# Varying an antibody Fv against Lautropia acyl CoA binding protein

The target was acyl CoA binding protein from Lautropia.

Target sequence: MTGGYVMSSLEDAFRKAQQDVHDLSVPPGRIMQLRLYALFMQATSGNASGARPGFSDFEARSRWDAWQALSGLAREDAMSEYIAEAGRLKYRQLLGAV

Starting Fv, numbered sequentially along each chain: VH: QVQLVESGGGVVRPGRSLRLSCAASGFNFFFSSMNWVRQAPGKGLEWVAYIDFDGIDKYYRDSVKGRFTISRDDSKNTLYLQMNSLRTEDTAVYYCAREYEYQGFHSYRNKYMDVWGLGTTVTVSS VL: DIVMTQSPLSLSVTPGEPASISCRSSQSVVDSYGNNYLDWYLQKPGHSPQLLIYLASNRFSGVPDRFSGSGSGTEYTLKISRVEAEDVGVYYCMQSLEVPYTFGQGTKLEIK

Computed backbone of the complex, before any changes:
């Protein structure tokens, strides 16, 4: 059972998780940012499409590669993974603020 | 503390260039779409340019298209506005603004500018 | 471009009294899902703008409940139930349905 949410509840949790990620006062490092990006794109747009960006556009290429690596992951599962990652990052930030 | 701080304004003659910077802190700039909004002396607010959080989509008001370039450097948490071929009508206070935006399915879009910088003044005069 | 027209352009209010500002768009600012892309901002004297209301009727975090927004389609209203001295400034509506984003002319609110 992936996710564990009904669709409307999952969408609400995903919306809140995006807010939490956006509001992180100390953002995670680049690898986690690209993973969050990939999960977000898989959840909202499905499998990566189009041509791989050229090597001279490293930022676009890194984003596209991270997204493409998730091809085949169901949108609901991408949402659930995003929610879980956002939750872990939020708790780590709260612990650091003790 | 969520904060946006603009810099790079100044007094220049028409035809010259300036580059504005907007330094972001206290939030996740990597996932934030950004805007430039300007205000001429004694006038109202005027949207200038937008850049998406991943830098793919950029939009400009017609009067600056071809002269201004919006860009971002996520490694420095910094937004830029390159202003070329400046005109007297570009004289204004320039604000950067964070657009709070997230997507799920289409029914969950929100787009509003929730954090604004203090502004930087650009004066273009002969 | 979507033209946003505010009324009145200036407003003088006795403290404790209500105030109402209207905003009309030249075309609908509603998307196919029914979202009203109409926001309200306040610019206090000497300050940068601050968000008050988004999507026509949602109060932004920290905005007092005396502020409320309503409307749909092309007609929108910001209401202040009891004006306080700190409410002085210029109020702007803005549409974000499509680029270019466009603001109304502003409504200057003053205390009598």
């Amino acid at each position: 059972m992936t996710g564990g949410y009904v669709m409307s509840s999952l969408e609400d949790a995903f919306r809140k998780a995006q807010q939490d990620v956006h509001d992180l006062s100390v953002p995670p490092g680049r690898i986690m940012q690209l993973r969050l990006y990939a999960l977000f794109m898989q959840a909202t747009s499905g499998n990566a499409s189009g041509a791989r960006p050229g090597f001279s556009d490293f930022e676009a290429r890194s984003r596209w590669d991270a997204w493409q690596a998730l091809s085949g992951l169901a949108r609901e599962d991408a949402m659930s993974e995003y929610i879980a990652e956002a939750g872990r990052l939020k708790y780590r930030q709260l612990l650091g603020a003790v | 503390q969520v904060q946006l701080v603009e810099s790079g304004g100044g007094v220049v003659r028409p035809g010259r260039s300036l580059r504005l910077s907007c330094a972001a802190s206290g939030f996740n700039f990597f996932f934030s779409s950004m805007n430039w909004v300007r205000q001429a002396p004694g006038k109202g607010l005027e949207w200038v340019a937008y850049i998406d959080f991943d830098g793919i989509d950029k939009y400009y008001r017609d009067s600056v298209k071809g002269r201004f370039t919006i860009s971002r450097d996520d490694s420095k948490n910094t937004l830029y506005l390159q202003m070329n071929s400046l005109r007297t009508e570009d004289t204004a206070v320039y604000y950067c603004a964070r657009e709070y935006e997230y997507q799920g399915f289409h029914s969950y879009r929100n787009k509003y500018m929730d954090v604004w910088g203090l502004g930087t003044t650009v004066t273009v005069s002969s | 471009d979507i033209v946003m027209t505010q009324s009145p352009l200036s407003l003088s209010v006795t403290p404790g009294e209500p105030a109402s500002i209207s905003c009309r768009s030249s075309q609908s600012v509603v998307d196919s899902y029914g979202n009203n892309y109409l926001d309200w901002y306040l610019q206090k004297p000497g300050h940068s703008p601050q968000l008050l209301i988004y999507l026509a009727s949602n109060r932004f975090s920290g905005v007092p409940d005396r502020f409320s927004g309503s409307g749909s389609g092309t007609e929108y209203t910001l209401k202040i139930s009891r004006v306080e001295a700190e409410d002085v400034g210029v109020y702007y509506c803005m549409q974000s349905l499509e680029v270019p984003y466009t603001f109304g002319q502003g409504t200057k609110l003053e205390i009598k």

All structures and outcomes here were computed predictions, and none came from an assay.

## CDR-H3 beside target Arg15 and Gln18

With the heavy-chain mutation H:Asn110Glu, the modelled complex seemed more tightly bound than the starting one. H:Asn110, in CDR-H3, had no stable contact with the target, whereas the glutamate formed a salt bridge with the target's Arg15. Its extra length and negative charge probably let it reach and pair with the arginine. H:Arg98 also gained a hydrogen bond to the target's His22. This variant became the best design so far.

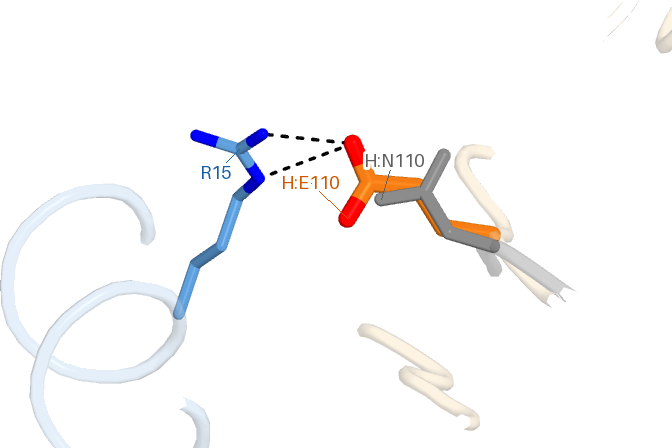
H:Asn110Glu beside target Arg15, with the old side chain in gray, the new one in orange and the target in blue. Dashes in these pictures mark polar contacts in a single prediction; only those that persist from model to model count as bonds in the text.

Introducing H:Gln103Phe lowered the predicted affinity. The glutamine had only grazed target Gln18 and Thr44, while the phenylalanine rested against Phe40 and made a hydrogen bond to Gln18 through its own backbone. These favorable-looking contacts did not explain the loss, and the mutation was not kept.

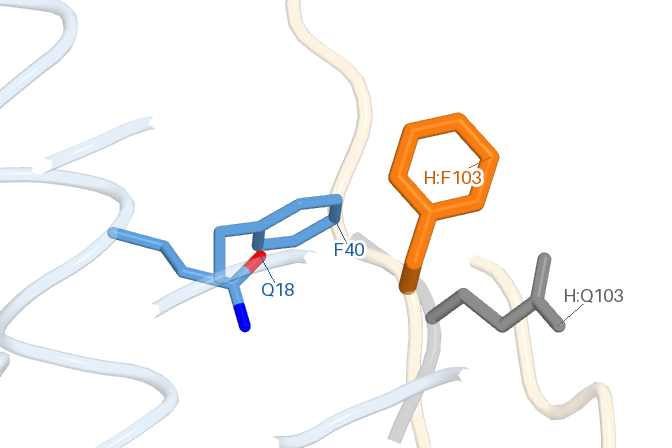
H:Gln103Phe with target Gln18 and Phe40.

## CDR-H1 and the neighboring loops

The computed verdict on H:Phe30Thr was greatly reduced binding. The phenylalanine in CDR-H1 had lain against target Gln33, Tyr37 and Arg63. Threonine reached only Gln33, though it added a hydrogen bond there. Elsewhere H:Asn28 lost its contact with Pro27, while H:Asp54, H:Tyr102 and H:Gln103 gained contacts. These gains apparently could not replace the broad surface of an aromatic ring, and H:Phe30 stayed.

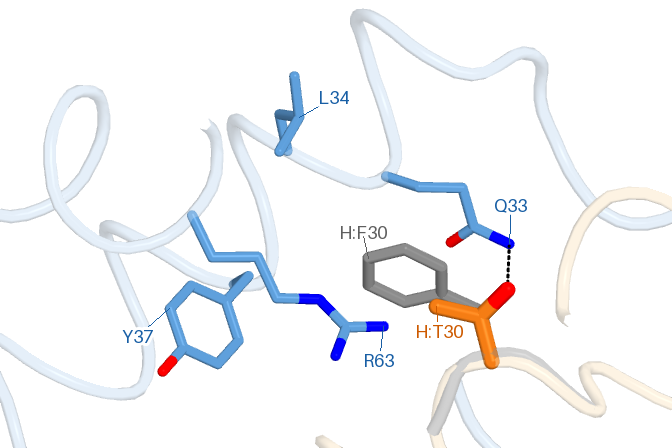
H:Phe30Thr among target Gln33, Leu34, Tyr37 and Arg63.

With H:Gly26Asp + H:Ser32Tyr + H:Tyr102Phe, the predicted complex seemed far more loosely bound. H:Gly26 had lightly brushed target residues Asp23 to Ser25, H:Ser32 had just reached His22, and H:Tyr102 had leaned on Arg15 and Gln18. The variant could not be placed reliably on the target, so its contacts were unknown. It was dropped, and this trial alone could not show which mutation was responsible.

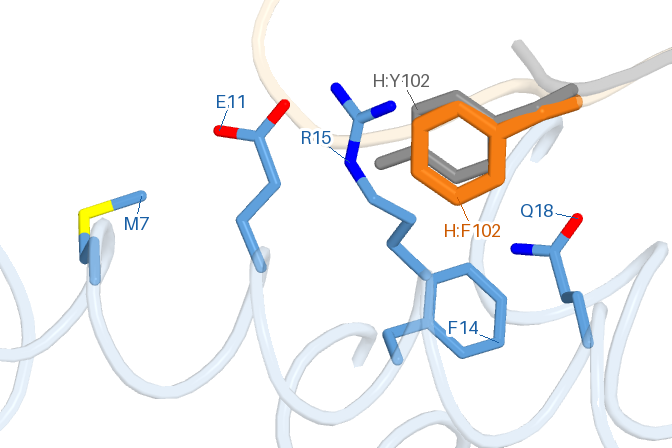
H:Tyr102Phe near target Phe14, Arg15 and Gln18.

Introducing H:Phe53Tyr into CDR-H2 lowered the expected affinity. Phenylalanine had contacted both target Tyr37 and Phe40, but tyrosine kept only Tyr37. The two side chains differ by a single hydroxyl, which may have been awkward to accommodate against this aromatic patch. H:Phe53 was retained.

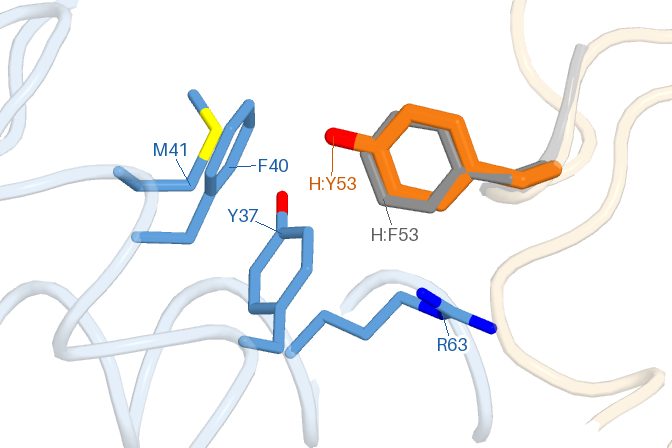
H:Phe53Tyr with target Tyr37, Phe40, Met41 and Arg63.

## Around target His22

For H:Ser32Tyr alone, the predicted verdict was much weaker binding. Tyrosine pressed against target His22, which serine had only grazed. H:Phe31 also gained contacts with His22, and H:Phe105 a backbone hydrogen bond to Glu11. However, H:Arg98 lost its hydrogen bond and packing with His22, along with its salt bridge to Asp23. The bulky ring seemed to displace a more valuable partner, which may also have hurt the earlier triple mutant containing it. Serine stayed.

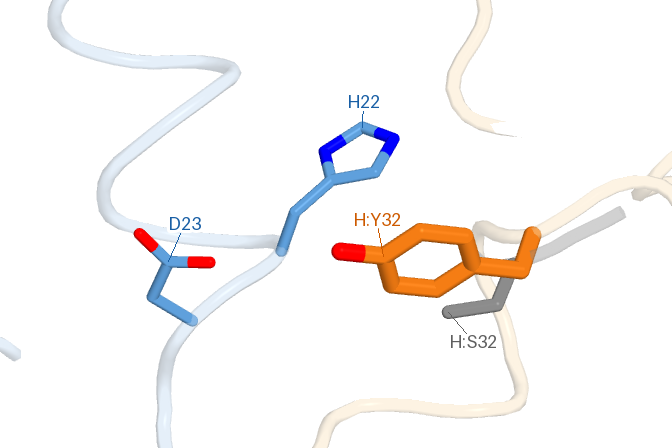
H:Ser32Tyr beside target His22 and Asp23.

With H:Phe27Leu + H:Tyr100Trp + H:Asp114Phe, the modelled complex seemed much less tightly bound. H:Tyr100 had sat against target Gln19 and His22, while H:Phe27 and H:Asp114 had made only glancing contacts at or near His22. No dependable binding arrangement emerged for the variant, which was set aside. Crowding around the histidine was possible, but the mutations' effects could not be separated.

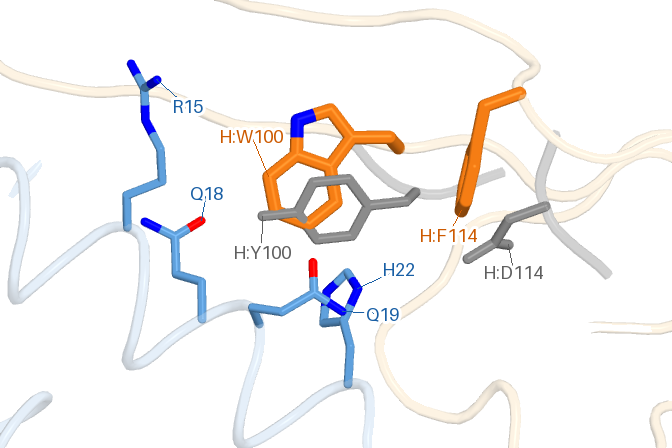
H:Tyr100Trp and H:Asp114Phe with target Arg15, Gln18, Gln19 and His22.

Introducing H:Asn28Thr sharply lowered the predicted affinity. The asparagine had formed hydrogen bonds to target Gln33 and the backbone of Val21, paired its own backbone with those of His22 and Leu24, and nestled against His22 and Pro27. With threonine, the Fv's position became uncertain. A shorter, branched side chain lacking the amide probably could not sustain this network, and H:Asn28 was kept.

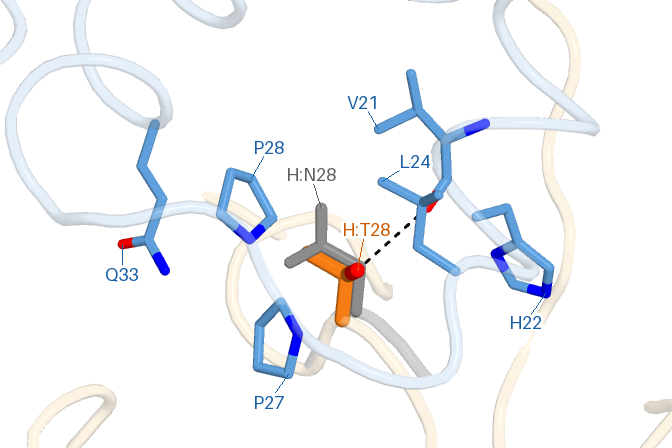
H:Asn28Thr among target Val21, His22, Leu24, Pro27 and Gln33.

## The CDR-H1 and CDR-H3 sides of the interface

The computed verdict on H:Phe30Glu + H:Phe105Glu + H:His106Ile was greatly reduced binding. H:Phe30 had covered target Gln33, Tyr37 and Arg63, and H:Phe105 had lain on Arg75 and Met79. H:His106 had touched Tyr5 and formed a hydrogen bond to Glu11. The variant had no trustworthy placement and was discarded. Exchanging packed rings for carboxylates, which are costly to bury, was a plausible but unproven cause.

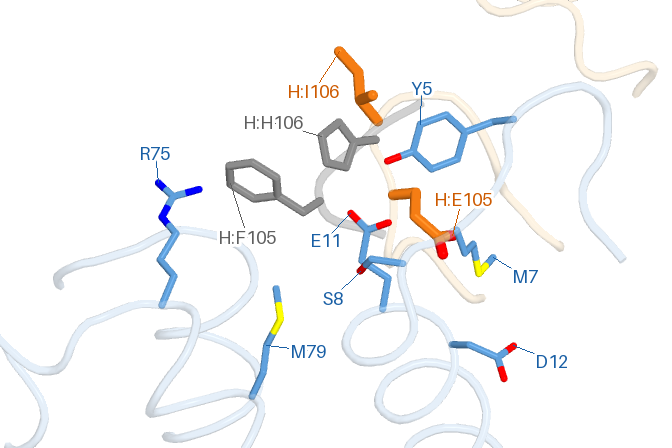
H:His106Ile and H:Phe105Glu, overlaid on the earlier design's pose, near target Tyr5, Glu11, Arg75 and Met79.

With H:Gly26Asp + H:Asn28Tyr + H:Phe105His, the complex was predicted to be far more loosely bound. The mutations altered the light touch of H:Gly26 near target Ser25, the hydrogen bonding site at H:Asn28, and the ring facing Arg75 and Met79. The new contacts could not be determined, and the variant was dropped. Given the threonine result, losing the asparagine might have been enough, although the other mutations could have contributed.

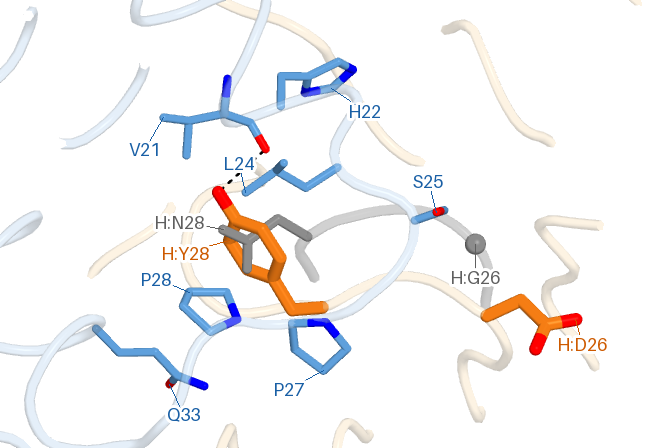
H:Asn28Tyr and H:Gly26Asp with target Val21, His22, Leu24, Ser25, Pro27 and Gln33.

Introducing H:Tyr100Phe + H:Gln103Phe + H:Phe105Leu into CDR-H3 raised the predicted affinity. H:Phe100 preserved the tyrosine's contacts with target Gln19 and His22. H:Phe103 again met Phe40 and bonded to Gln18 through its backbone, and H:Leu105 lay against Glu11 and Met79 instead of Arg75 and Met79. Further away, H:Tyr102 reached Phe14, H:Tyr112 formed a hydrogen bond to Gln19, and the light chain's L:Tyr33 settled against Tyr5.

Because H:Gln103Phe had been unfavorable alone, the gain presumably depended on one or both of its companions, perhaps through a better fit of the whole loop. All three were carried forward in the new best design so far.

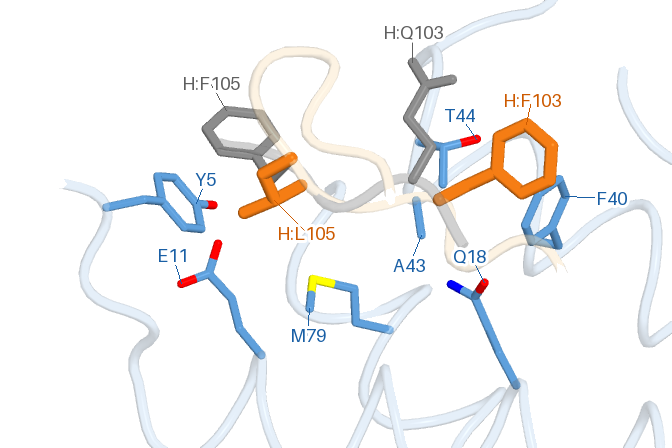
H:Phe105Leu and H:Gln103Phe near target Glu11, Gln18, Phe40 and Met79.

## Within CDR-H2

The modelled verdict on H:Asp52Ser was improved binding. Neither residue made a lasting contact with the target, so the contacts offered no explanation. A smaller, uncharged side chain might have helped position the adjacent H:Phe53 and H:Asp54. The variant became the best design so far.

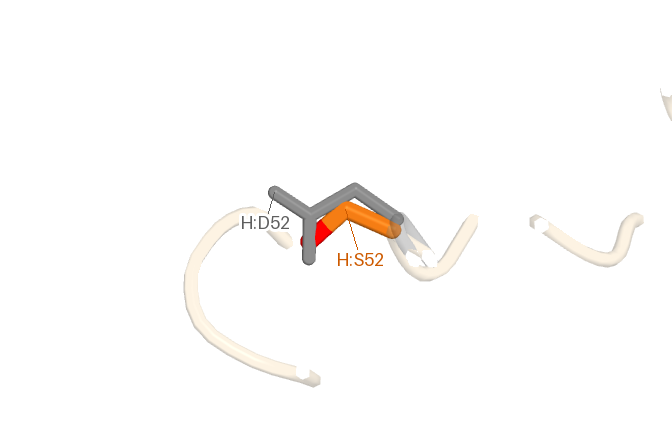
H:Asp52Ser, with no target residue close enough to be drawn.

## Facing target Gln18, His22 and Phe40

With H:Gly26Asn + H:Arg98Glu + H:Phe103Gln, the computed complex seemed far more loosely bound. H:Asn26 brushed only target Ser25, where glycine had also brushed Asp23 and Leu24. H:Gln103 kept the contacts with Gln18 and Phe40 and added Thr44. H:Glu98 still engaged His22, but the salt bridge to Asp23 was gone. H:Ser32 also lost its hydrogen bond to His22, and H:Tyr102 its contact with Phe14, although CDR-H2 gained contacts. Charge reversal near Asp23 was a likely contributor, but it was not tested alone. None of these mutations was kept.

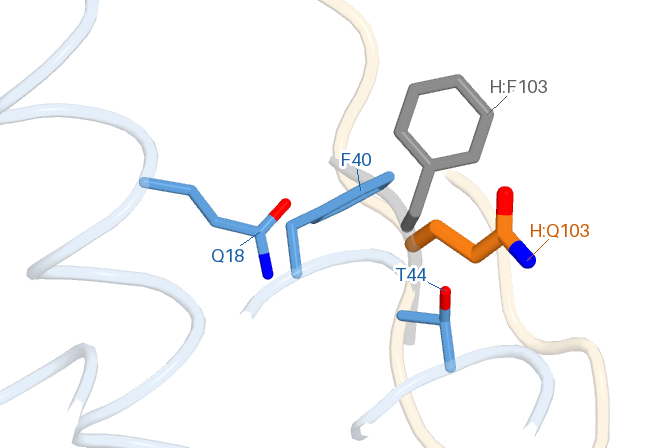
H:Phe103Gln with target Gln18, Phe40 and Thr44.

Introducing H:Phe103Thr left the predicted affinity about the same. Threonine preserved the backbone hydrogen bond to target Gln18 and the contact with Phe40, and it also reached Thr44, while H:Asp54 gained contact with Tyr37. An aromatic ring therefore seemed unnecessary here, perhaps because the hydrogen bond came from the main chain. The best design so far retained H:Phe103.

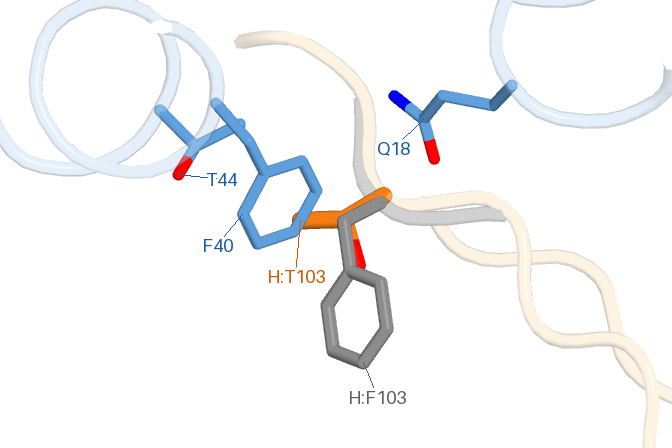
H:Phe103Thr beside target Gln18, Phe40 and Thr44.

## Aromatic residues along the target's helices

The predicted verdict on H:Gly26Tyr + H:Phe30Tyr + H:Phe31Val was much weaker binding. H:Tyr26, like glycine, only skimmed the target, and H:Tyr30 kept Gln33 but lost Arg63. H:Phe31 had fitted against Val21, Leu36 and Tyr37, whereas valine contacted Val21 and His22. H:Asn28 also parted from Pro27, and H:Arg98 lost its hydrogen bond to His22. Valine may have been too short to cover the hydrophobic patch, though its share of the loss was unknown. The variant was set aside.

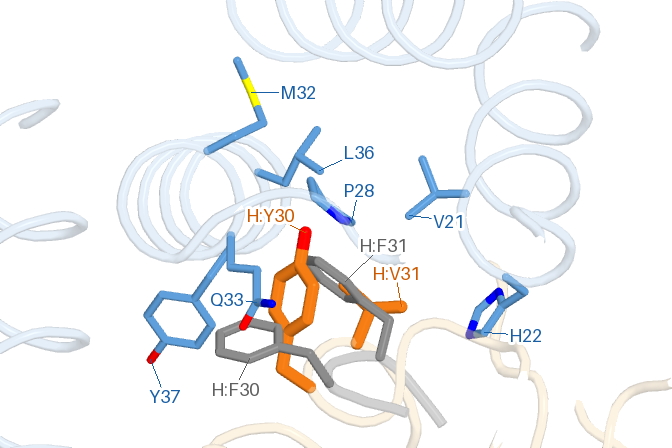
H:Phe30Tyr and H:Phe31Val among target Val21, His22, Gln33, Leu36 and Tyr37.

With H:Phe31Arg + H:Phe100His + H:Phe103Leu, the modelled complex seemed much more loosely bound. H:Phe31 had occupied the patch around target Leu36, H:Phe100 had lain along Gln18, Gln19 and His22, and H:Phe103 had met Phe40. The variant found no convincing position and was not kept. Since position 103 had tolerated threonine, suspicion fell more on the other mutations, especially the charged arginine at a hydrophobic site.

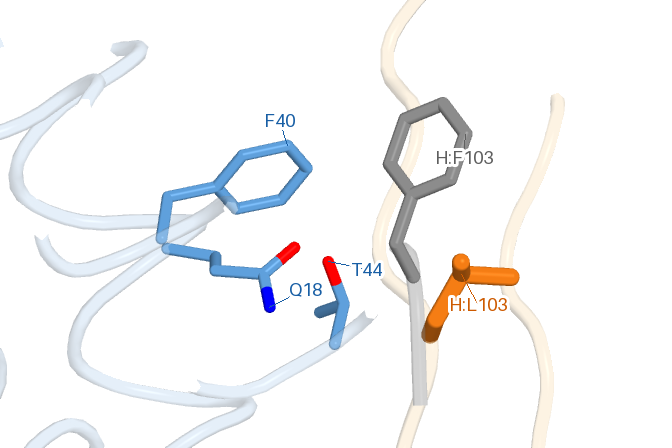
H:Phe103Leu, overlaid on the earlier design's pose, with target Gln18, Phe40 and Thr44.

Introducing H:Phe30Gln + H:Glu110Trp + H:Asp114Leu greatly lowered the expected affinity. The mutations removed the ring lying on target Gln33 and Arg63, the carboxylate paired with Arg15, and a negative charge close to Asp23. Any relief from that repulsion was apparently outweighed, but the structure was too uncertain to show how. The best design so far was unchanged.

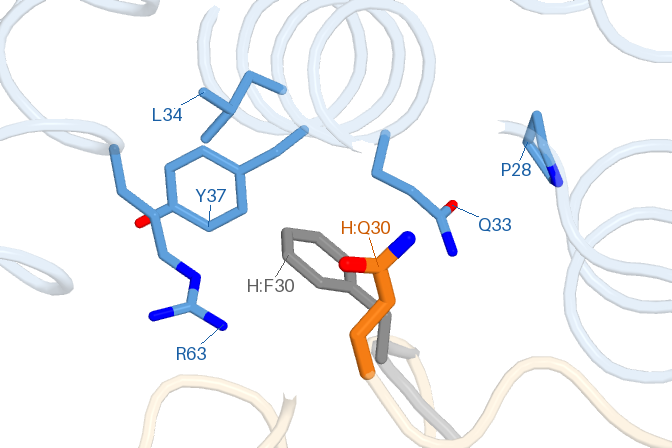
H:Phe30Gln, overlaid on the earlier design's pose, near target Gln33, Tyr37 and Arg63.

The computed verdict on H:Tyr102Asp was greatly reduced binding. The tyrosine had spread across target Met7, Phe14, Arg15 and Gln18, and with aspartate the Fv could not be positioned reliably. A short, charged side chain probably could not replace that broad contact, even with an arginine nearby. H:Tyr102 stayed.

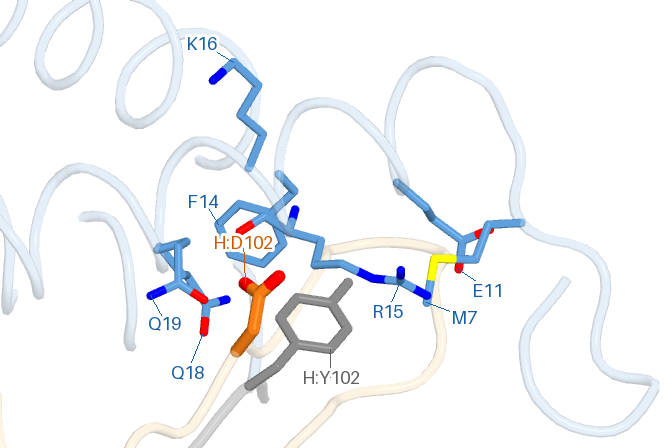
H:Tyr102Asp, overlaid on the earlier design's pose, among target Met7, Phe14, Arg15 and Gln18.

## The whole interface

The best design overall carried H:Asp52Ser + H:Tyr100Phe + H:Gln103Phe + H:Phe105Leu + H:Asn110Glu. It was predicted to bind far better than the starting Fv, with a confidently modelled interface.

Final sequences: VH: QVQLVESGGGVVRPGRSLRLSCAASGFNFFFSSMNWVRQAPGKGLEWVAYISFDGIDKYYRDSVKGRFTISRDDSKNTLYLQMNSLRTEDTAVYYCAREFEYFGLHSYREKYMDVWGLGTTVTVSS VL: DIVMTQSPLSLSVTPGEPASISCRSSQSVVDSYGNNYLDWYLQKPGHSPQLLIYLASNRFSGVPDRFSGSGSGTEYTLKISRVEAEDVGVYYCMQSLEVPYTFGQGTKLEIK

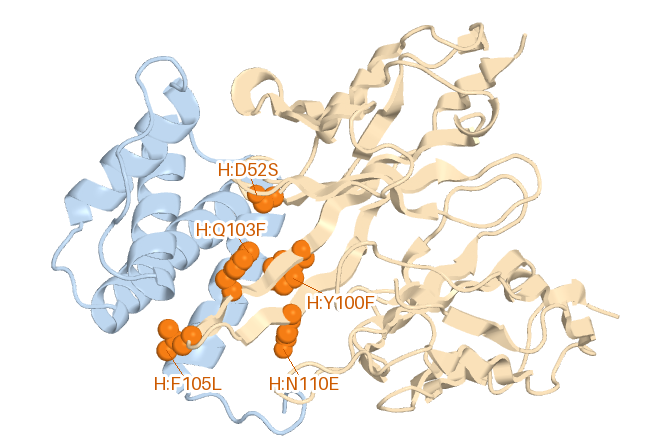
The whole final complex, with the target in pale blue, the binder in pale orange and side chains that differ from the start as orange spheres.

Against this target, the predictions favored broad aromatic packing combined with well-placed polar groups. Single mutations supported H:Phe30 against Gln33 and Arg63, H:Phe53 against Tyr37 and Phe40, and H:Tyr102 across Phe14, Arg15 and Gln18. They also supported the amide of H:Asn28, a small residue at H:Ser32, an acidic H:Glu110 opposite Arg15, and serine over aspartate at H:52. Evidence for a large hydrophobic H:Phe31, a positive H:Arg98 beside Asp23, and the nonpolar H:Phe100 and H:Leu105 came only from combined mutations and was less certain. H:103 accepted phenylalanine or threonine about equally.

The predictions argued against shrinking the rings at H:30 and H:102, adding a hydroxyl at H:53, disturbing the hydrogen bonds of H:Asn28, or crowding target His22 with a bulky residue at H:32.